User: How can an antibody grip a surface that mixes greasy helices, histidines, exposed backbone and an arginine? The target is a DinB-like domain-containing protein from Deinococcus.

Target: MLYPDGMTHAERLAQSFLAHRTALTTLLSEIPEESATHAPWDGAMTFISLGDHLDASSRGILAALGGQAPSRDVVPSQTLQEARMRLQDSGQQVTAALTALSDEDFARVVPAFGGRQMPVSQLAELLTAHEAHHKGQMWLMARQVGVKPPFFMSM

Starting Fv: VH: EVQLQQSGAELVRPGSSVKISCKGSGYTSDESSINWVKQRPGQGLEWIGQIFDGFGLINYNGKFKGKATLTADKSSSTAYMQLSSLTSEDSAVYFCASPAGPFSLDFEFWGQGTSVTVSS VL: DIVLTQSPASLTVSLGQRATISCRASESIPGVGYNLVHWYQQKPGQPPKLLIYRASYLESGIPARFSGSGSRTDFTLTINPVEADDVATYYCQQTTFLPLTFGGGTKLEIK

Computed backbone of the complex, before any changes:
């Protein structure tokens, strides 16, 4: 069924994820490369490693979303620009995978988190929540390096 | 890179308890489960259970309910497994293992193993 | 519980030949895109090492002579060509249903 604005459930979930991913990549384009390795405390992830983490995490669920899981032959990003480009690519692939799912596909129960069973729709919501969680962390880190972050979602 | 470092070998008496640790390093330990696997000498692998500290959730293989207790200490990135009421059947190598990230389901990372020997 | 039956239990091959290891599940593992059967190599005194995840995807750093295939109840690990370093025990694992389960293992030896 469609939402009142004529969008499918799949389109809504994809748009929700993309709104966060797009704002995130916009922020990373505004962080100077000399701040790329800033971490908010000892042992925390940097802008680069957080970018790589979100890229790898989103690619990790592509097969559960009906897409094809990518190769794991990926070395750490050397620059913020490299991490940002990876995030744009994985964002496009995840969005495509989400929009390809039917309402029946979203209702299907699949294993997640070490075999815990959940609907595909819930897994998609958890992916978006994970993106927003770390995006909020990056918004704080931007302030720590003297950058005013953009609006927190792309509309 | 993710590393899982386990505590050392244990020689224990029947009827006692033992607590094994698995310390994670790298950024994925907070967002991934820690799984425990038993291997008796010359035998195969048996999943004991998993702990999702971030979700406050623990799943046990029913065969190990009452035998194994899984806990974690977030501040030290350390997971623990306590084995109680030890018998010779509990003599084994115990591994901890983890997926690469919150949405992975295979065991990409493994600890080195902890040998437990139950001897009178 | 899902029982994974590996065959053969022991396999002896010549260097340079193909080795094929079977893993059969007692219940169907959900179809294409969800083949949550993984393959591990274990050498004596070492932890298991991931080779193949999701039936057919090669783990980082694993040589291309290892490959996996299969769906539903029947899964296969292929080593071609077999090298001396491949002497080990191989396990399949399913992560679709709790409890997570491993196959009984297949010992690979070289003539």
């Amino acid at each position: 069924m469609l939402y009142p604005d004529g969008m499918t459930h799949a389109e809504r979930l994809a748009q929700s994820f993309l709104a966060h991913r797009t704002a995130l990549t916009t922020l990373l384009s505004e962080i100077p490369e000399e701040s790329a390795t800033h971490a908010p405390w000892d042992g925390a992830m940097t802008f680069i490693s957080l970018g790589d983490h979100l890229d790898a995490s989103s690619r990790g669920i592509l097969a559960a979303l009906g897409g094809q899981a990518p190769s794991r032959d990926v070395v750490p990003s050397q620059t913020l620009q490299e991490a940002r480009m990876r995030l744009q690519d994985s964002g496009q692939q995840v969005t495509a995978a989400l929009t390809a799912l039917s309402d029946e596909d979203f209702a299907r129960v699949v294993p997640a988190f070490g075999g815990r069973q959940m609907p595909v729709s819930q897994l998609a919501e958890l992916l978006t929540a994970h993106e927003a969680h770390h995006k909020g962390q990056m918004w704080l880190m931007a302030r720590q390096v003297g950058v005013k972050p953009p609006f927190f979602m792309s509309m | 890179e993710v590393q899982l470092q386990q505590s050392g070998a244990e020689l224990v008496r029947p009827g006692s308890s033992v607590k094994i640790s698995c310390k994670g390093s790298g950024y994925t330990s907070d967002e991934s489960s820690i799984n425990w696997v038993k291997q008796r000498p010359g035998q195969g692998l048996e999943w004991i259970g998993q702990i999702f500290d971030g979700f406050g959730l623990i799943n046990y293989n029913g065969k190990f309910k009452g035998k194994a207790t899984l806990t974690a200490d977030k501040s030290s990135s350390t997971a623990y497994m306590q084995l109680s009421s030890l018998t010779s059947e509990d003599s084994a190598v115990y591994f901890c293992a983890s997926p690469a990230g919150p949405f992975s389901l295979d065991f990409e990372f493994w600890g080195q193993g902890t040998s437990v020997t139950v001897s009178s | 519980d899902i029982v994974l039956t590996q065959s053969p239990a022991s396999l002896t091959v010549s260097l340079g030949q193909r080795a094929t290891i079977s893993c059969r599940a007692s219940e169907s593992i959900p179809g294409v895109g969800y083949n949550l059967v993984h393959w591990y190599q274990q050498k004596p005194g070492q932890p298991p090492k991931l080779l193949i995840y999701r039936a057919s995807y090669l783990e980082s750093g694993i040589p291309a002579r290892f490959s996996g295939s299969g769906s539903r109840t029947d899964f296969t690990l292929t080593i071609n060509p077999v090298e001396a370093d491949d002497v080990a025990t191989y396990y399949c694992q399913q992560t679709t249903f709790l409890p997570l389960t491993f196959g009984g293992g297949t010992k690979l030896e070289i003539k």

Advisor: It has to cover nonpolar patches while giving polar groups suitable partners. The structures and binding outcomes here are all predictions, with no measurements behind them. Numbering runs sequentially along each chain. Antibody residues carry VH or VL, and unlabelled residues are the target's. Each round is compared with the reference, the best design so far.

User: Does VL Y53M hurt or help binding?

Advisor: Neither, by prediction, so the reference stays. The framework tyrosine lies against R72 and hydrogen-bonds to the P70 backbone. Methionine loses that bond but still touches R72, which suggests the bond is dispensable.

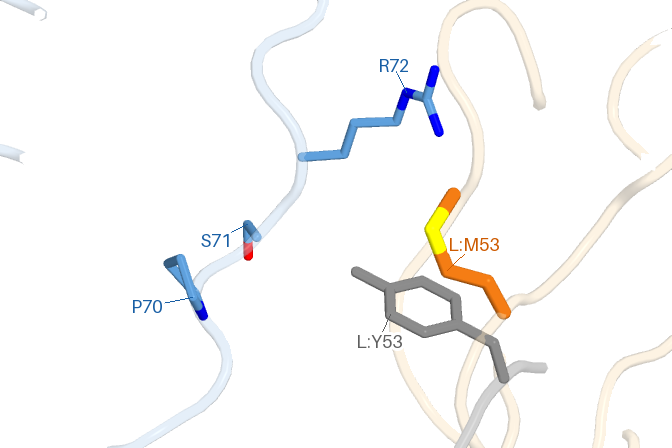
VL Y53M beside target P70, S71 and R72, with the old side chain gray, the new one orange and the target's residues blue. These views use one predicted model apiece and draw its polar contacts as dashes; some don't hold up in repeat predictions, and the text doesn't count them.

User: A variant with VH S32A, VH P102I and VL I29Y binds about as well as the reference. True or false?

Advisor: False; it is predicted to bind better and becomes the reference. In CDR-H3, isoleucine trades proline's contact with F113 for helical L126 and H130. VL Y29 adds a hydrogen bond to the V109 backbone, while VH position 32 makes no steady contact either way. Either new interaction could contribute.

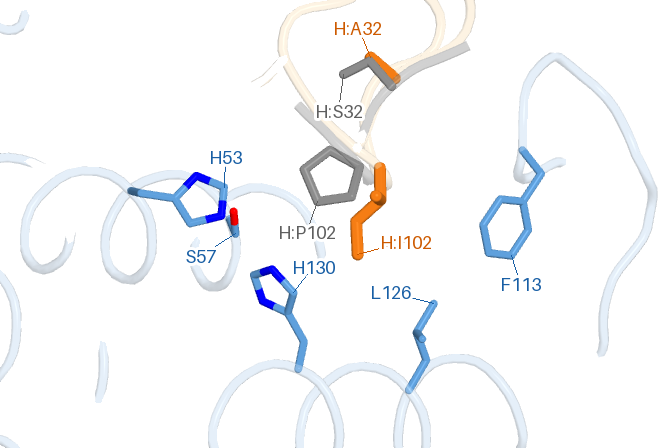
VH P102I and VH S32A with target H53, F113, L126 and H130.

User: What do VH F52N, VH L57F and VH E108T do to binding?

Advisor: They are predicted to impair it and are dropped. VH F57 gains contact with G115 and R116, but VH N52 largely lets go of F113, and VH T108 reduces a salt bridge with R72 to a hydrogen bond. The pose shifts, and VH E31 loses its bonds to H53 and H130. These losses probably outweigh the gains.

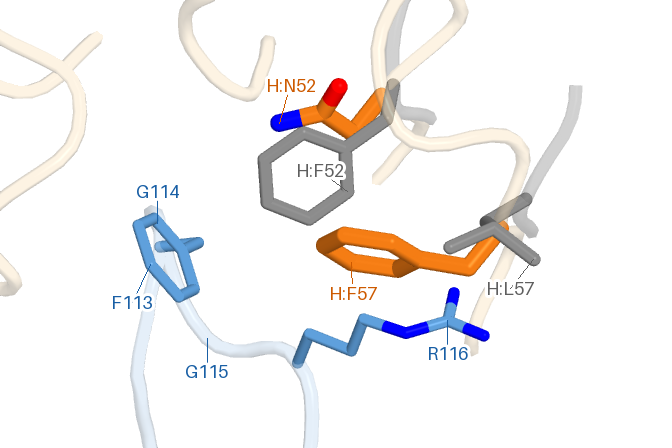
VH L57F and VH F52N near target F113, G115 and R116, with the old binder laid onto the new pose.

User: Is VH S33P affinity-enhancing, affinity-reducing or neutral?

Advisor: Affinity-enhancing in the model, and it joins the reference. Serine has no steady target contact and proline only grazes F113, so contacts don't explain the gain. Proline may stiffen CDR-H1 in a useful shape.

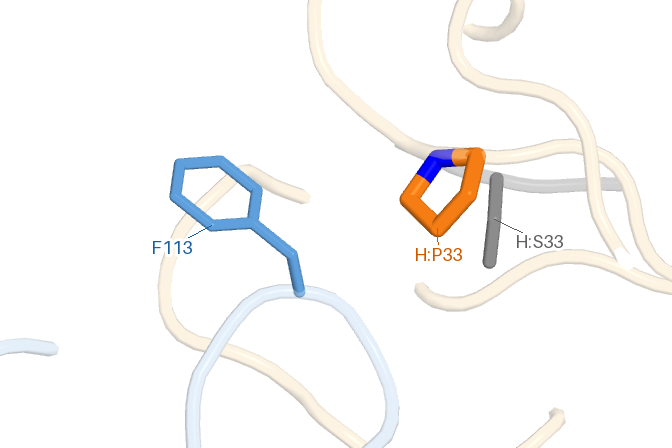
VH S33P near target F113.

User: If VH F103Y were made, would binding suffer?

Advisor: Yes, predicted binding suffers badly, so phenylalanine stays. This CDR-H3 ring sits among S57, G60, I61, L123 and L127. Tyrosine occupies much the same pocket, touching L126 instead of L127, but its hydroxyl finds no hydrogen bond. Burying an extra, unpaired polar group is the likely cost.

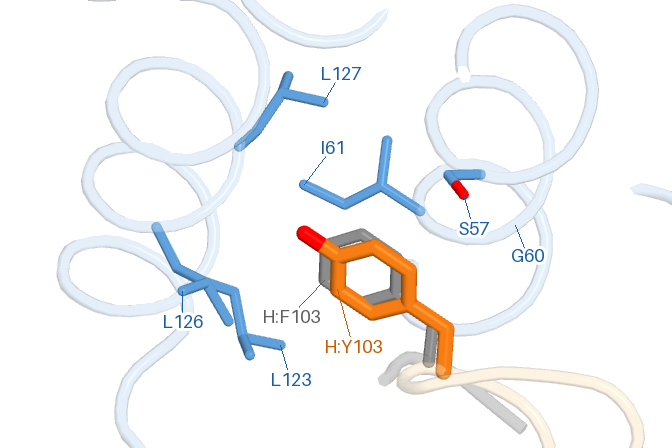
VH F103Y among target S57, I61, L123, L126 and L127.

User: Does VL Y57Q weaken the interaction?

Advisor: Yes, the modelled interaction weakens, and tyrosine is kept. In CDR-L2, it rests on Q68 and A69 and hydrogen-bonds to the A69 backbone. Glutamine only brushes A69, suggesting that a broad ring covers this loop better than a flexible chain.

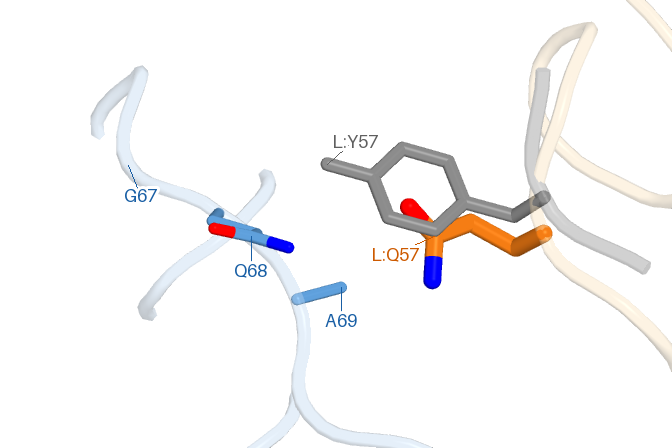
VL Y57Q beside target G67, Q68 and A69.

User: Do VL R54V and VL F97I hurt or help?

Advisor: They are predicted to hurt, and neither is kept. Valine still touches A63 but cannot make arginine's hydrogen bond to its backbone. VL position 97 goes from skimming Q117 to skimming P111. Elsewhere, VH F52 loses F113 and VH I102 loses H130, so the cause may be distributed.

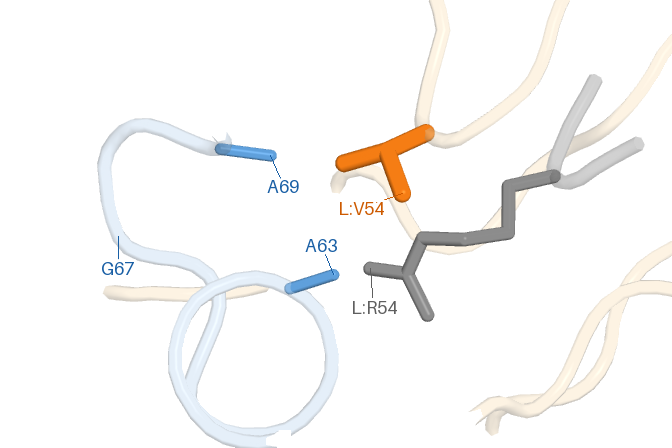
VL R54V near target A63, G67 and A69.

User: True or false: VH F103Q with VL L100N binds about as well as the reference?

Advisor: False; it is predicted to bind far worse and is discarded. No reliable pose emerges, so the new contacts are unknown. VL L100 only grazes G114, whereas VH F103 fills the greasy pocket. That makes the polar glutamine the likelier cause, though it is not isolated.

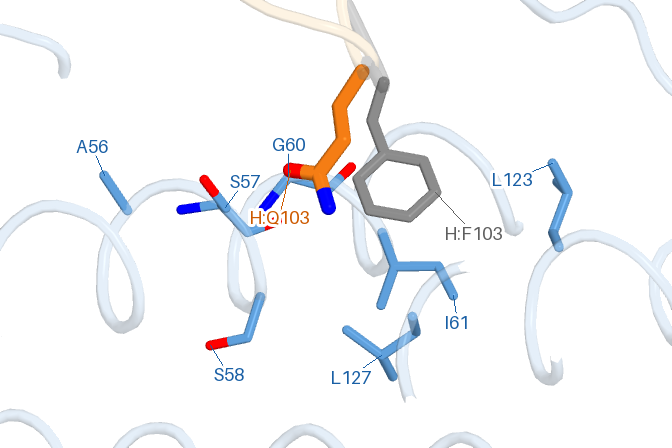
VH F103Q, laid onto the earlier design's pose, among target S57, I61, L123 and L127.

User: How do VH F55L and VH S104D affect binding?

Advisor: They enhance predicted binding, giving a new reference. Leucine keeps phenylalanine's contact with F113. Aspartate turns a marginal contact with R72 into a salt bridge, alongside those from VH D106 and VH E108. VH N59 also gains a bond to the G114 backbone. Charge pairing is a plausible explanation, but the leucine may matter too.

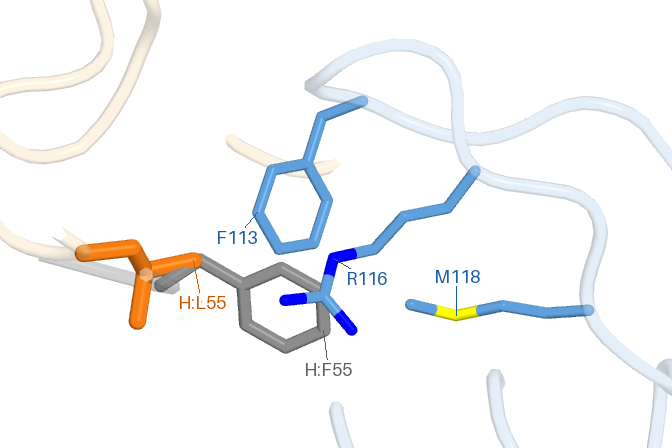
VH F55L beside target F113, R116 and M118.

User: How would you classify VH L55F with VL V32I and VL F97K?

Advisor: As affinity-reducing by prediction, so the reference stands. The restored phenylalanine still meets F113, and VL position 97 remains barely in reach of Q117. In CDR-L1, valine sits against R108 and V110, while isoleucine only skims V109 and V110. The larger side chain may fit less well.

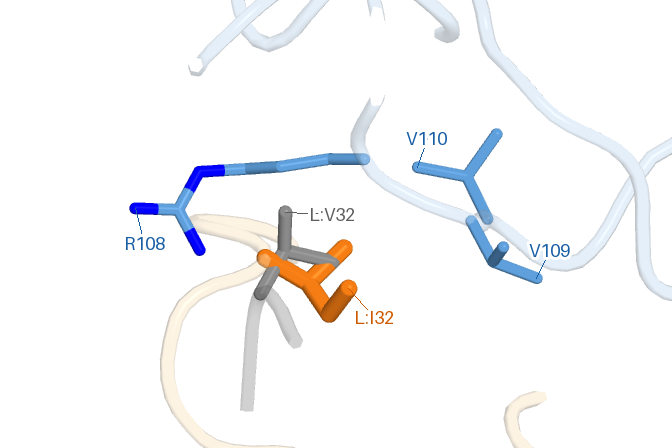
VL V32I near target R108, V109 and V110.

User: Would binding suffer with VL Y53F and VL T95N?

Advisor: No, it is expected to hold steady, and the reference is unchanged. Phenylalanine gives up the hydrogen bond that tyrosine now makes to R72, but lies against P70 and R72. Asparagine loses only a faint contact with P111. As with methionine, nonpolar contact seems sufficient at VL position 53.

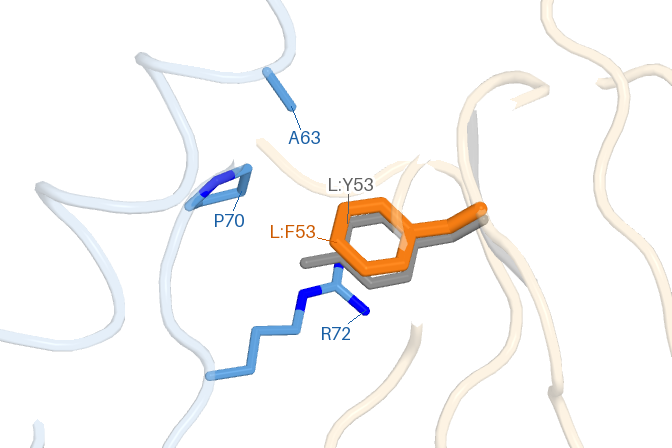
VL Y53F beside target A63, P70 and R72.

User: Do VL S60N and VL T95S weaken the interaction?

Advisor: Yes, the computed interaction weakens, and both are dropped. VL S60 touches R72 and hydrogen-bonds to D73. Asparagine bonds to the D73 backbone instead and adds contact with V74. VL position 95 grazes P111 either way. These small differences don't clearly explain the loss.

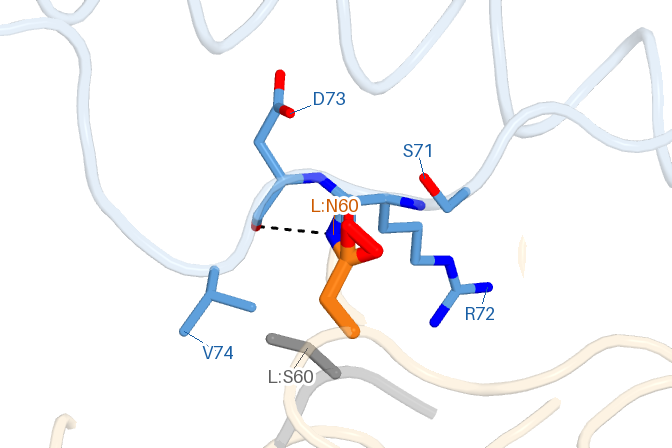
VL S60N beside target R72, D73 and V74.

User: Do VH L55F, VL V32I and VL T95S together help or hurt?

Advisor: They hurt predicted binding and are not kept. Phenylalanine touches R116 as well as F113, and serine stays peripheral, near P111 and G115. Isoleucine loses V110 and barely reaches R108. VH L55F and VL V32I recur in weaker variants, but always together, so neither can be singled out.

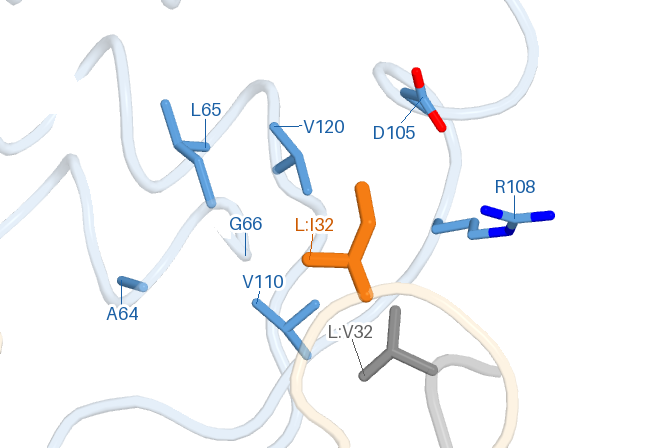
VL V32I near target A64, R108 and V110.

User: The VH I102N variant and the reference bind about equally. True or false?

Advisor: False; the variant is predicted to bind far worse, so isoleucine stays. Asparagine leaves L126 and H130 and lies against F113, as the original proline did. This single mutation suggests that nonpolar contact with that helix matters greatly.

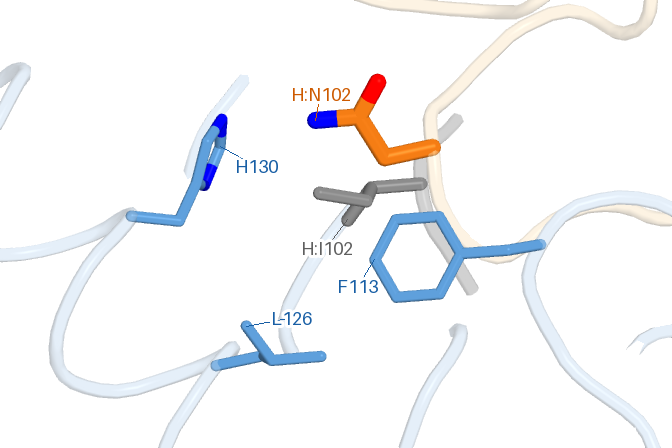
VH I102N near target F113, L126 and H130.

User: What do VH F103W, VL Y57R and VL S60V do to binding?

Advisor: They are predicted to impair it severely and are dropped. Tryptophan stays in the pocket and bonds to the S57 backbone, but neighbouring VH I102 loses L126, possibly through crowding. Arginine holds A69 while losing tyrosine's contacts with A63 and G67. Valine still touches R72 and D73 but cannot make serine's hydrogen bond. Any of these could contribute.

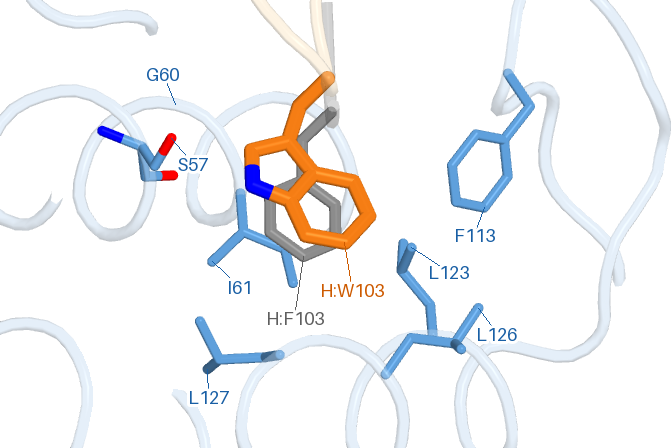
VH F103W among target S57, I61, L123, L126 and L127.

User: Which design is best overall?

Advisor: The reference from round nine, carrying VH S32A, VH S33P, VH F55L, VH P102I, VH S104D and VL I29Y. It is predicted to bind far better than the start, with a confidently modelled interface.

Final Fv: VH: EVQLQQSGAELVRPGSSVKISCKGSGYTSDEAPINWVKQRPGQGLEWIGQIFDGLGLINYNGKFKGKATLTADKSSSTAYMQLSSLTSEDSAVYFCASPAGIFDLDFEFWGQGTSVTVSS VL: DIVLTQSPASLTVSLGQRATISCRASESYPGVGYNLVHWYQQKPGQPPKLLIYRASYLESGIPARFSGSGSRTDFTLTINPVEADDVATYYCQQTTFLPLTFGGGTKLEIK

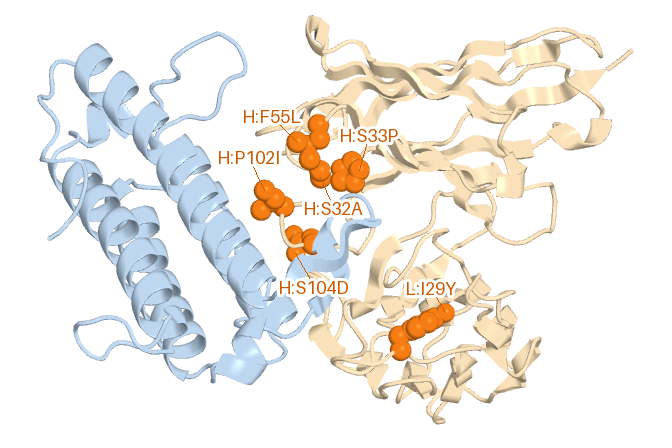
The final complex, with the target pale blue, the binder pale orange and side chains that differ from the start as orange spheres.

User: What does this target want from a binder?

Advisor: The predictions favor a nonpolar CDR-H3 core, with VH F103 in the pocket formed by I61, L123 and L127, and VH I102 against L126 and H130. Around it, they favor acids at VH 104, 106 and 108 facing R72, proline at VH 33 and tyrosine at VL 57.

With less direct support, they favor keeping VH F52 and VH L55 on F113, VH E31 at the histidines, VL R54 on A63, and small side chains at VL 32 and 60. VL 53 tolerates methionine and, in combination, phenylalanine. Above all, avoid polar substitutions at VH 102 and 103, and be wary of extra bulk in the pocket.